Q: How can a helical minibinder hold a surface that mixes greasy side chains with charged ones and exposed backbone? The target is the gammaproteobacterial 2-amino-4-hydroxy-6-hydroxymethyldihydropteridine pyrophosphokinase.

Target: MAVVYISLGSNLDDPKQHVLSALQQLGLIPQTKLVSHSSLYNTPPMGGKQQPNYINAVAELQTDLSPSELFEEIIMLEKRHGRRREGARWDSRTLDLDILLYGLETVNLPTLIIPHPGITTRAFVLLPLLEIAPEVCLPSMEPLVNYLARVDKTGIFILKGEIVASEKEERAI

Starting binder: QRESEESLRALFYLFLLQEFLQLAANGDEELQEIFFDALEAYARANQAFKKGNLDEFRSLADRLARLIEEQRKRYKKRNR

Folding the sequences together gives this model.
């Protein structure tokens, strides 16, 4: 099985519920299991426009699916959340799922780039990713923590009451 | 000695991360900034430990401990 990190984001139509539902559905993908997920992060919209804040999280999966097979499952999941409605106020941003890393592999296809191009520059990716995978590196073996100080974290905060991987199992004492 | 350091590291990081996430969820921007700095120190300490750089690990763990204590003091003051 390969270790995979997925970014989740939503800013429309109850974004917290879209992200929570998507987390459950990631664990139902064939030949795949949900290992862990980050807290939910509230992120201000880019550009200063009057838009809802985003809810962001990162999930850790283990899968026997290839990158392309997993990508097809991800697209189908997004479509279930982002189906257009009459009146045309839906857009493809109801739920965004991105493959951040697929083990140490690199993929460079027209529709699928891994590592995700935004992984080193987006605080709403780096913060949740490093929360659950503090040791994570790019395929070059460069630690992703090296980028955390460089990103703008203004206005980002963790939602109160969200379950972290440190529930009852994480006590060392 | 090595086993003692590994046990201390695990206990240290688990309590620090859990406490940070709980306190940061209160939405105070200053507490969030301390949390983000602590997360970076936590992540770098994990890298140092993985590479066997024990001096760097201890330095980062000490820094993390100070950030946690500062956050605890601020959380306590805010809730009074």
């Amino acid at each position: 099985m390969a270790v995979v990190y997925i970014s989740l984001g939503s800013n429309l139509d109850d974004p917290k519920q879209h992200v929570l539902s998507a987390l459950q559905q990631l664990g139902l993908i064939p030949q795949t299991k949900l290992v862990s997920h980050s807290s939910l992060y509230n992120t201000p919209p880019m550009g200063g426009k009057q838009q809802p804040n985003y809810i962001n999280a990162v999930a850790e999966l283990q899968t026997d699916l290839s990158p392309s097979e997993l990508f097809e499952e991800i697209i189908m999941l997004e479509k279930r959340h982002g189906r257009r409605r009459e009146g045309a106020r839906w857009d493809s941003r109801t739920l965004d799922l991105d493959i951040l890393l697929y083990g140490l592999e690199t993929v460079n296809l027209p529709t699928l780039i891994i590592p995700h191009p935004g992984i080193t520059t987006r605080a709403f990716v780096l913060l949740p990713l490093l929360e659950i995978a503090p040791e994570v590196c790019l395929p070059s073996m460069e630690p992703l923590v090296n980028y955390l100080a460089r990103v703008d974290k203004t206005g980002i905060f963790i939602l109160k009451g969200e379950i972290v991987a440190s529930e009852k199992e994480e006590r060392a004492i | 000695q090595r086993e003692s350091e590994e046990s201390l590291r695990a206990l240290f990081y688990l309590f620090l991360l859990q406490e940070f996430l709980q306190l940061a969820a209160n939405g105070d921007e200053e507490l969030q900034e301390i949390f983000f700095d602590a997360l970076e120190a936590y992540a770098r300490a994990n890298q140092a430990f993985k590479k066997g750089n024990l001096d760097e690990f201890r330095s980062l763990a000490d820094r993390l401990a100070r950030l946690i204590e500062e956050q605890r003091k601020r959380y306590k003051k805010r809730n009074r």

A: It has to cover nonpolar surface without stranding polar groups. All structures and binding outcomes here are computed predictions, not measurements. Each trial mutates the template, the best design so far.

Q: Binder E40, in helix 2, rests against target L148. Does E40D improve binding over the template?

A: No, predicted binding declines. No reliable pose emerges, so the cause is unclear.

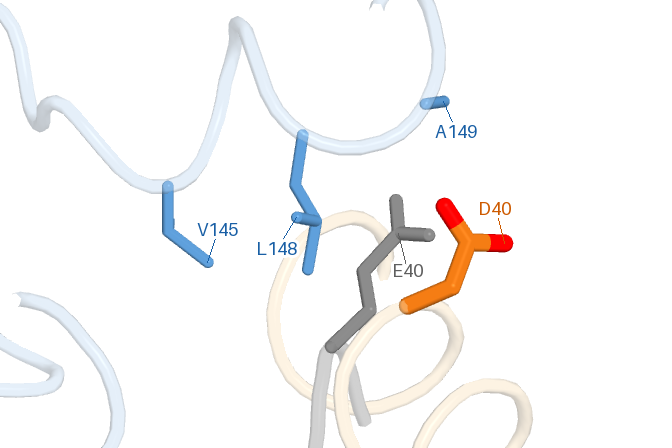
E40D near target V145, L148 and A149, with old side chains gray, new ones orange and target residues blue. Throughout, dashed lines are the polar contacts of just the one model drawn; the text follows the consensus of the predictions, so the two can differ.

Q: In helix 2, Q32 touches target F157, A43 meets target P134 and V145, and R44 contacts target V145 and hydrogen-bonds to N146. How do Q32K, A43L and R44S rate together?

A: Very harmful, most likely, and the placement is uncertain. Leucine may crowd alanine's spot, but no mutation can be singled out.

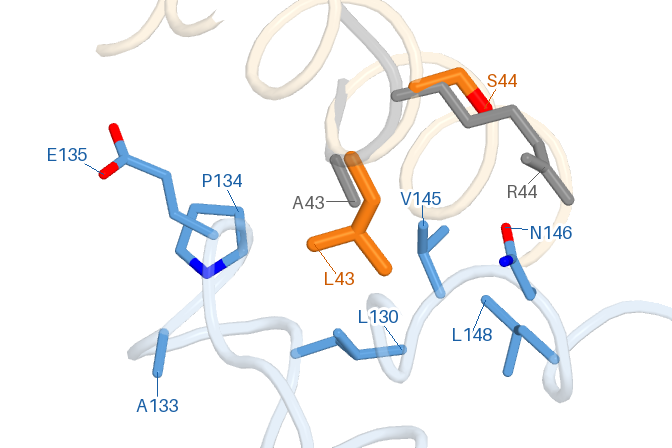
A43L and R44S, laid onto the template's pose, near target P134, V145 and N146.

Q: Q47, in helix 2, touches target P143 and E135 and hydrogen-bonds to the latter's backbone. Is Q47V an improvement or a liability?

A: It improves predicted binding and joins the template. Valine keeps only the P143 contact, suggesting that a compact nonpolar group against proline is worth more than that hydrogen bond.

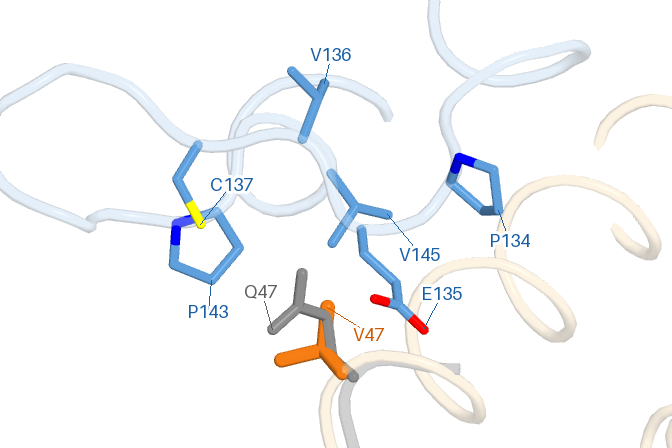
Q47V near target E135 and P143.

Q: F35, in helix 2, lies against target I158. Would F35V loosen the grip?

A: No, the modelled grip stays about the same, and the template keeps phenylalanine. Valine only grazes I158, so close packing here may be dispensable.

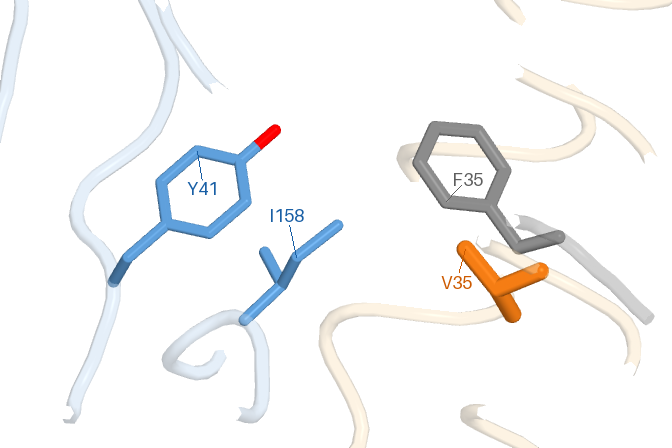
F35V near target Y41 and I158.

Q: In this template, Q32 touches target F157 and hydrogen-bonds to the backbone of target I158. Would Q32N beat it?

A: Most likely, yes, and it carries forward. Asparagine keeps both interactions, while binder R9 gains a salt bridge to target E135. The shorter amide may hold the backbone with less flexibility to lose.

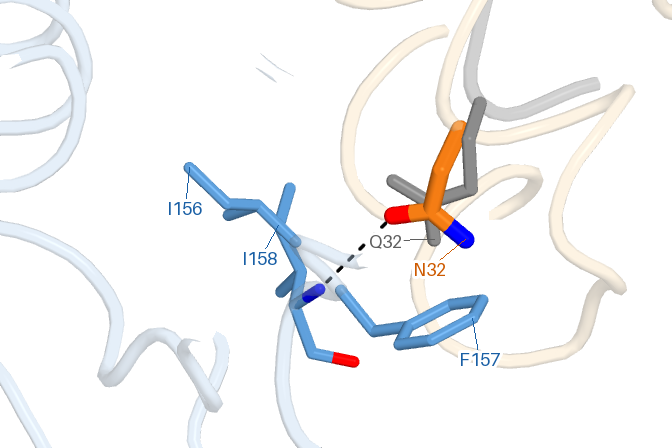
Q32N near target F157 and I158.

Q: Q22, in helix 1, has no lasting contact with the target. Is Q22R worth keeping?

A: No, predicted binding declines. Arginine finds no steady partner either, and binder R9 loses its salt bridge. Local contacts don't explain this.

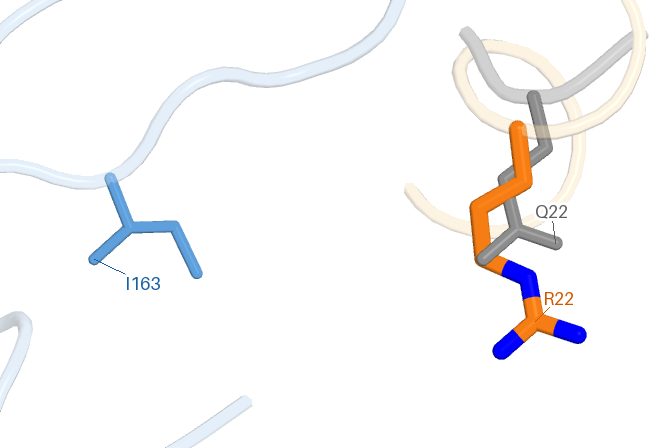
Q22R near target I163.

Q: L39, in helix 2, nestles against target L127 and E131. Does L39Y bind better than the template?

A: No, predicted binding falls sharply. Tyrosine hydrogen-bonds to target Y41 and the backbones of L127 and E131, and also reaches L130 and L148. Binder E30 and L31 gain backbone partners on the target, but N32 leaves target F157, F36 leaves target I156, and the R9 bridge goes. The larger ring probably disturbs its neighbors' seating.

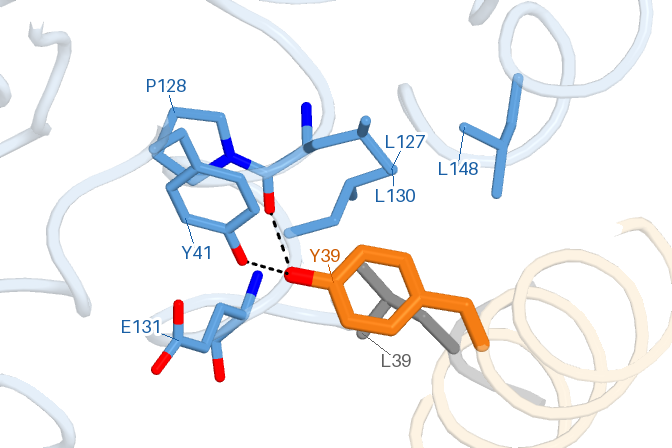
L39Y among target Y41, L127, L130, E131 and L148.

Q: In helix 2, E29 brushes target G155, N32 holds target F157 and the I158 backbone, and F36 lies against target L127, K153 and I156. How would you rate E29I, N32W and F36Q?

A: Strongly harmful, most likely. The binder shifts: I29 meets target F157, W32 spreads over target Y41, L127 and I156 through I158, and Q36 retains only target K153. Tryptophan's backbone hydrogen bond goes to I156 instead. It may be taking over the patch that phenylalanine vacates, though the mutations' effects can't be separated.

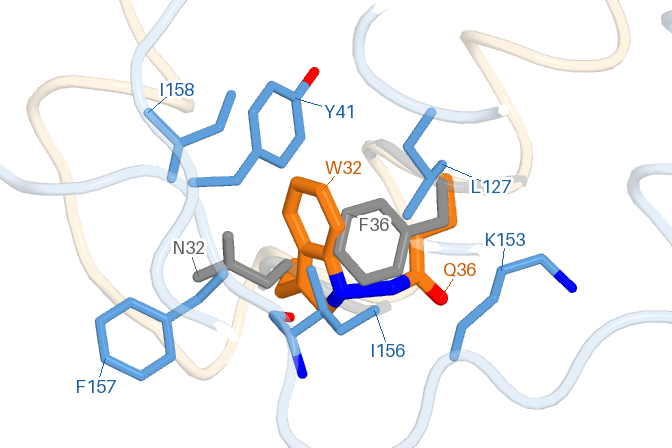
N32W and F36Q near target Y41, L127, K153 and I156 through I158.

Q: L21, in helix 1, touches target E131, E40 touches target L148, and K73, in helix 3, has no steady target partner. Do L21I, E40D and K73E help or hinder?

A: Together they improve predicted binding and become the template. I21 adds target I158, D40 skims target V145, L148 and A149, and E73 stays clear. Binder L39 loses target E131, and R44 loses its bond to target N146. Isoleucine's added packing might help, but it is never tested separately, and E40D alone fares worse in the starting design.

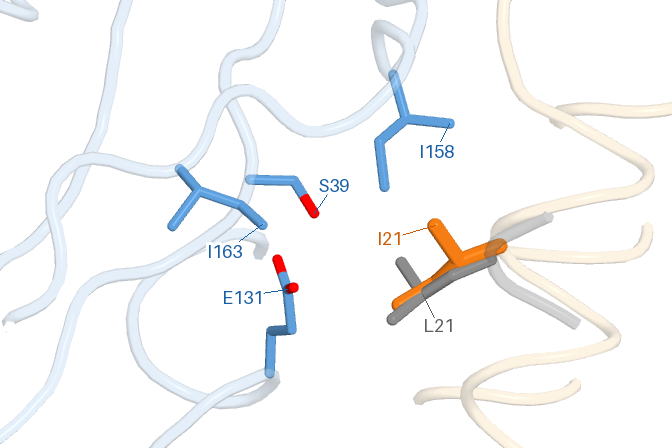
L21I near target E131 and I158.

Q: F35 now touches target Y41 and I158, F36 covers target L127, K153 and I156, and R74, in helix 3, has no regular target contact. Would F35Y, F36A and R74V cost grip?

A: Yes, the predicted grip loosens greatly, with no dependable pose. Removing F36's ring plausibly uncovers nonpolar surface, although the other mutations may contribute.

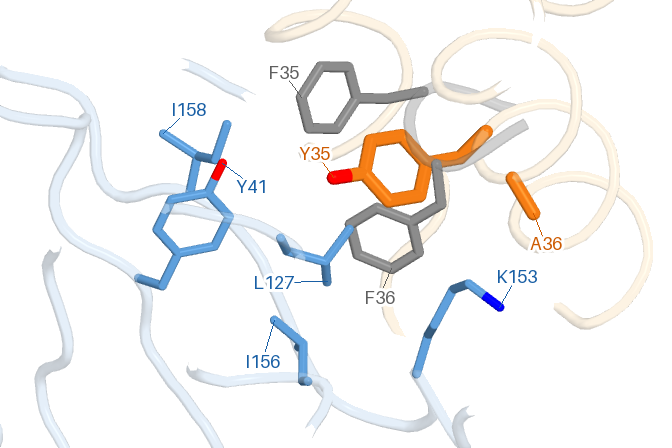
F35Y and F36A near target Y41, L127, K153, I156 and I158.

Q: N32 holds target F157 and the I158 backbone, L39 touches target L127, and Y42, also in helix 2, rests on target P134. Would N32Q, L39V and Y42F beat the template?

A: Probably not; they would fall far short. Q32 and F42 keep their contacts, V39 trades target L127 for L130 and L148, and binder Y13 gains target P134. Undoing the earlier Q32N gain may account for some of the drop.

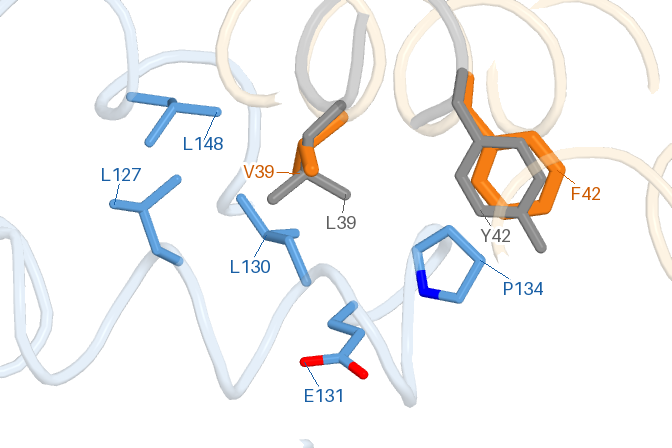
L39V and Y42F near target L127, L130, P134 and L148.

Q: Would L39V alone, at that contact with target L127, be worth adopting?

A: No, computed binding declines, though less than with the combination. Valine again moves to target L130 and L148, and binder K50 loses target E135. Leucine seems to have the reach for L127 without tyrosine's bulk.

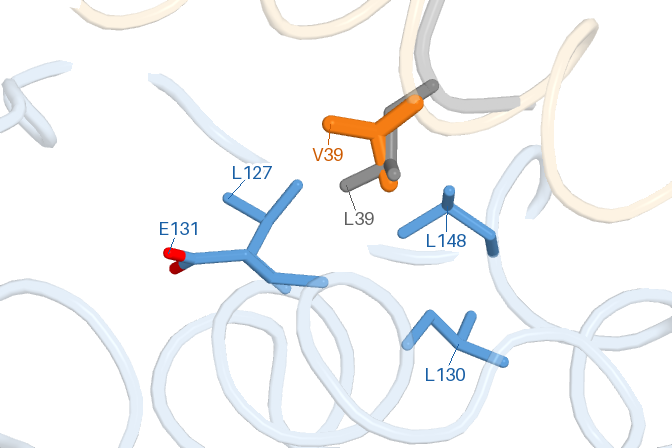
L39V near target L127, L130 and L148.

Q: Along helix 2, N32 meets target F157 and the I158 backbone, R44 touches target V145, and K50 touches target E135. Do N32I, R44H and K50R improve on the template?

A: No, predicted binding declines. I32 touches target F157 and I158, H44 keeps target V145, and R50 forms a salt bridge with target E135. Binder L39 gains target L130 and L148, while I21 loses target I158 and E29 loses target F157. Isoleucine's side chain cannot make the backbone hydrogen bond, one possible cost among these changes.

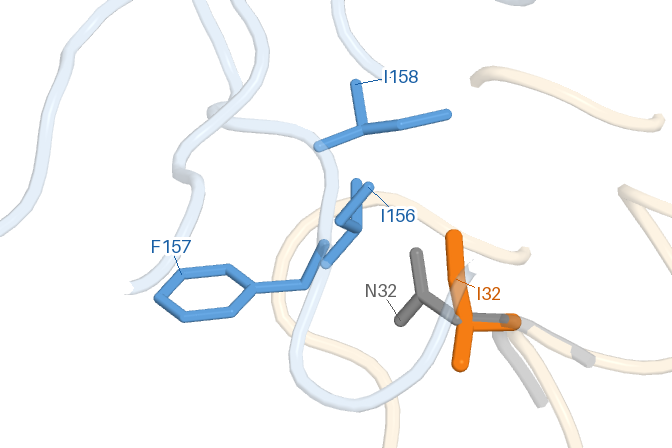
N32I near target F157 and I158.

Q: L17, in helix 1, grazes target E131, F36 covers target L127, K153 and I156, and R44 touches target V145. What is your rating of L17Y, F36N and R44K?

A: Very harmful, most likely, and no pose is trustworthy. A small polar amide may be a poor cover for leucine and isoleucine, but F36N isn't isolated.

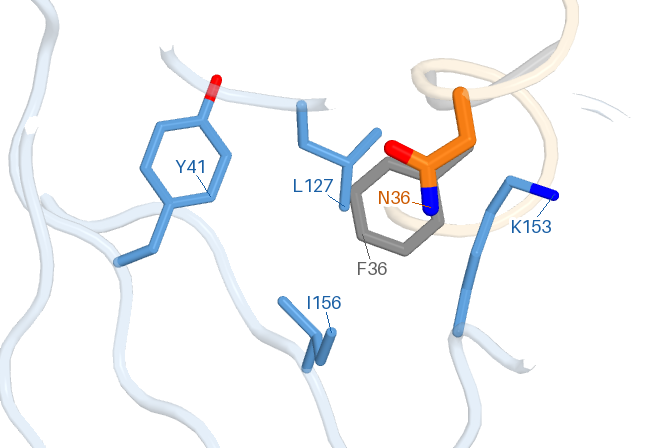
F36N, laid onto the template's pose, near target L127, K153 and I156.

Q: F35 sits against target Y41 and I158. Is F35W an asset or a liability?

A: A large liability, by prediction. Tryptophan keeps I158 but loses Y41, while binder E29 leaves target F157 and L39 gains target L148. Since valine is tolerated in an earlier template, excess bulk is the likelier problem.

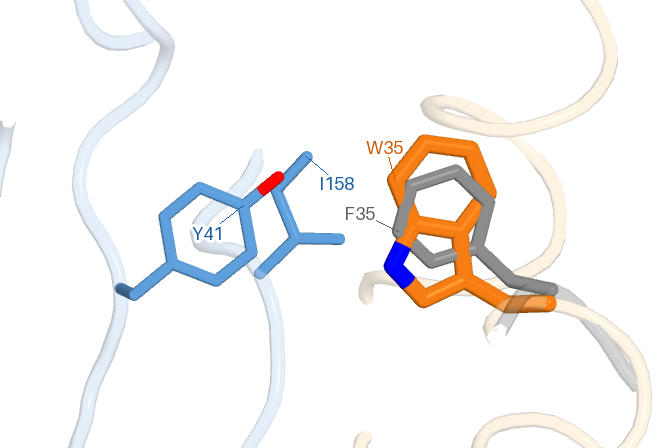
F35W near target Y41 and I158.

Q: Which design is best overall?

A: The one carrying L21I, Q32N, E40D, Q47V and K73E. It is predicted to bind far better than the start, with a confidently modelled interface.

Final binder: QRESEESLRALFYLFLLQEFIQLAANGDEELNEIFFDALDAYARANVAFKKGNLDEFRSLADRLARLIEEQRERYKKRNR

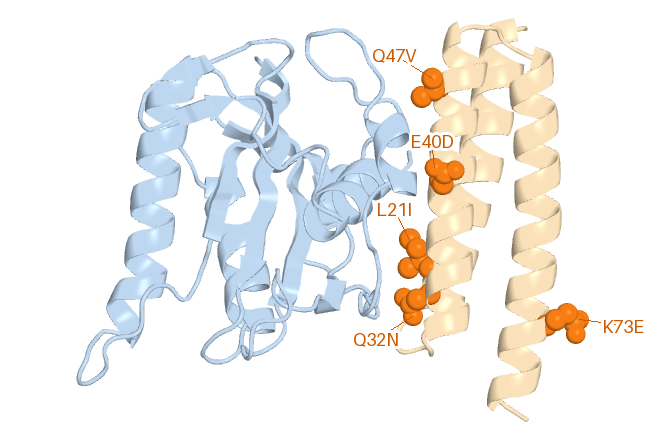
The final complex, with the target pale blue, the binder pale orange and side chains that differ from the start as orange spheres.

Q: What does this target want from a binder?

A: The predictions favor a closely fitted helix 2: a short amide at 32 for the target's I158 backbone, leucine at 39 against target L127, and compact, nonpolar valine at 47 against target P143. F36 over target L127, K153 and I156 also looks important, since every variant replacing it fares far worse, though always alongside other mutations.

With less direct evidence, they favor retaining binder Y42 and A43 by target P134, N46 and K50 by target E135, and I21 by target I158. They argue against tryptophan at 35, tyrosine or valine at 39, and arginine at 22. Extra hydrogen bonds or salt bridges appear to be a poor trade when neighboring residues lose their packing.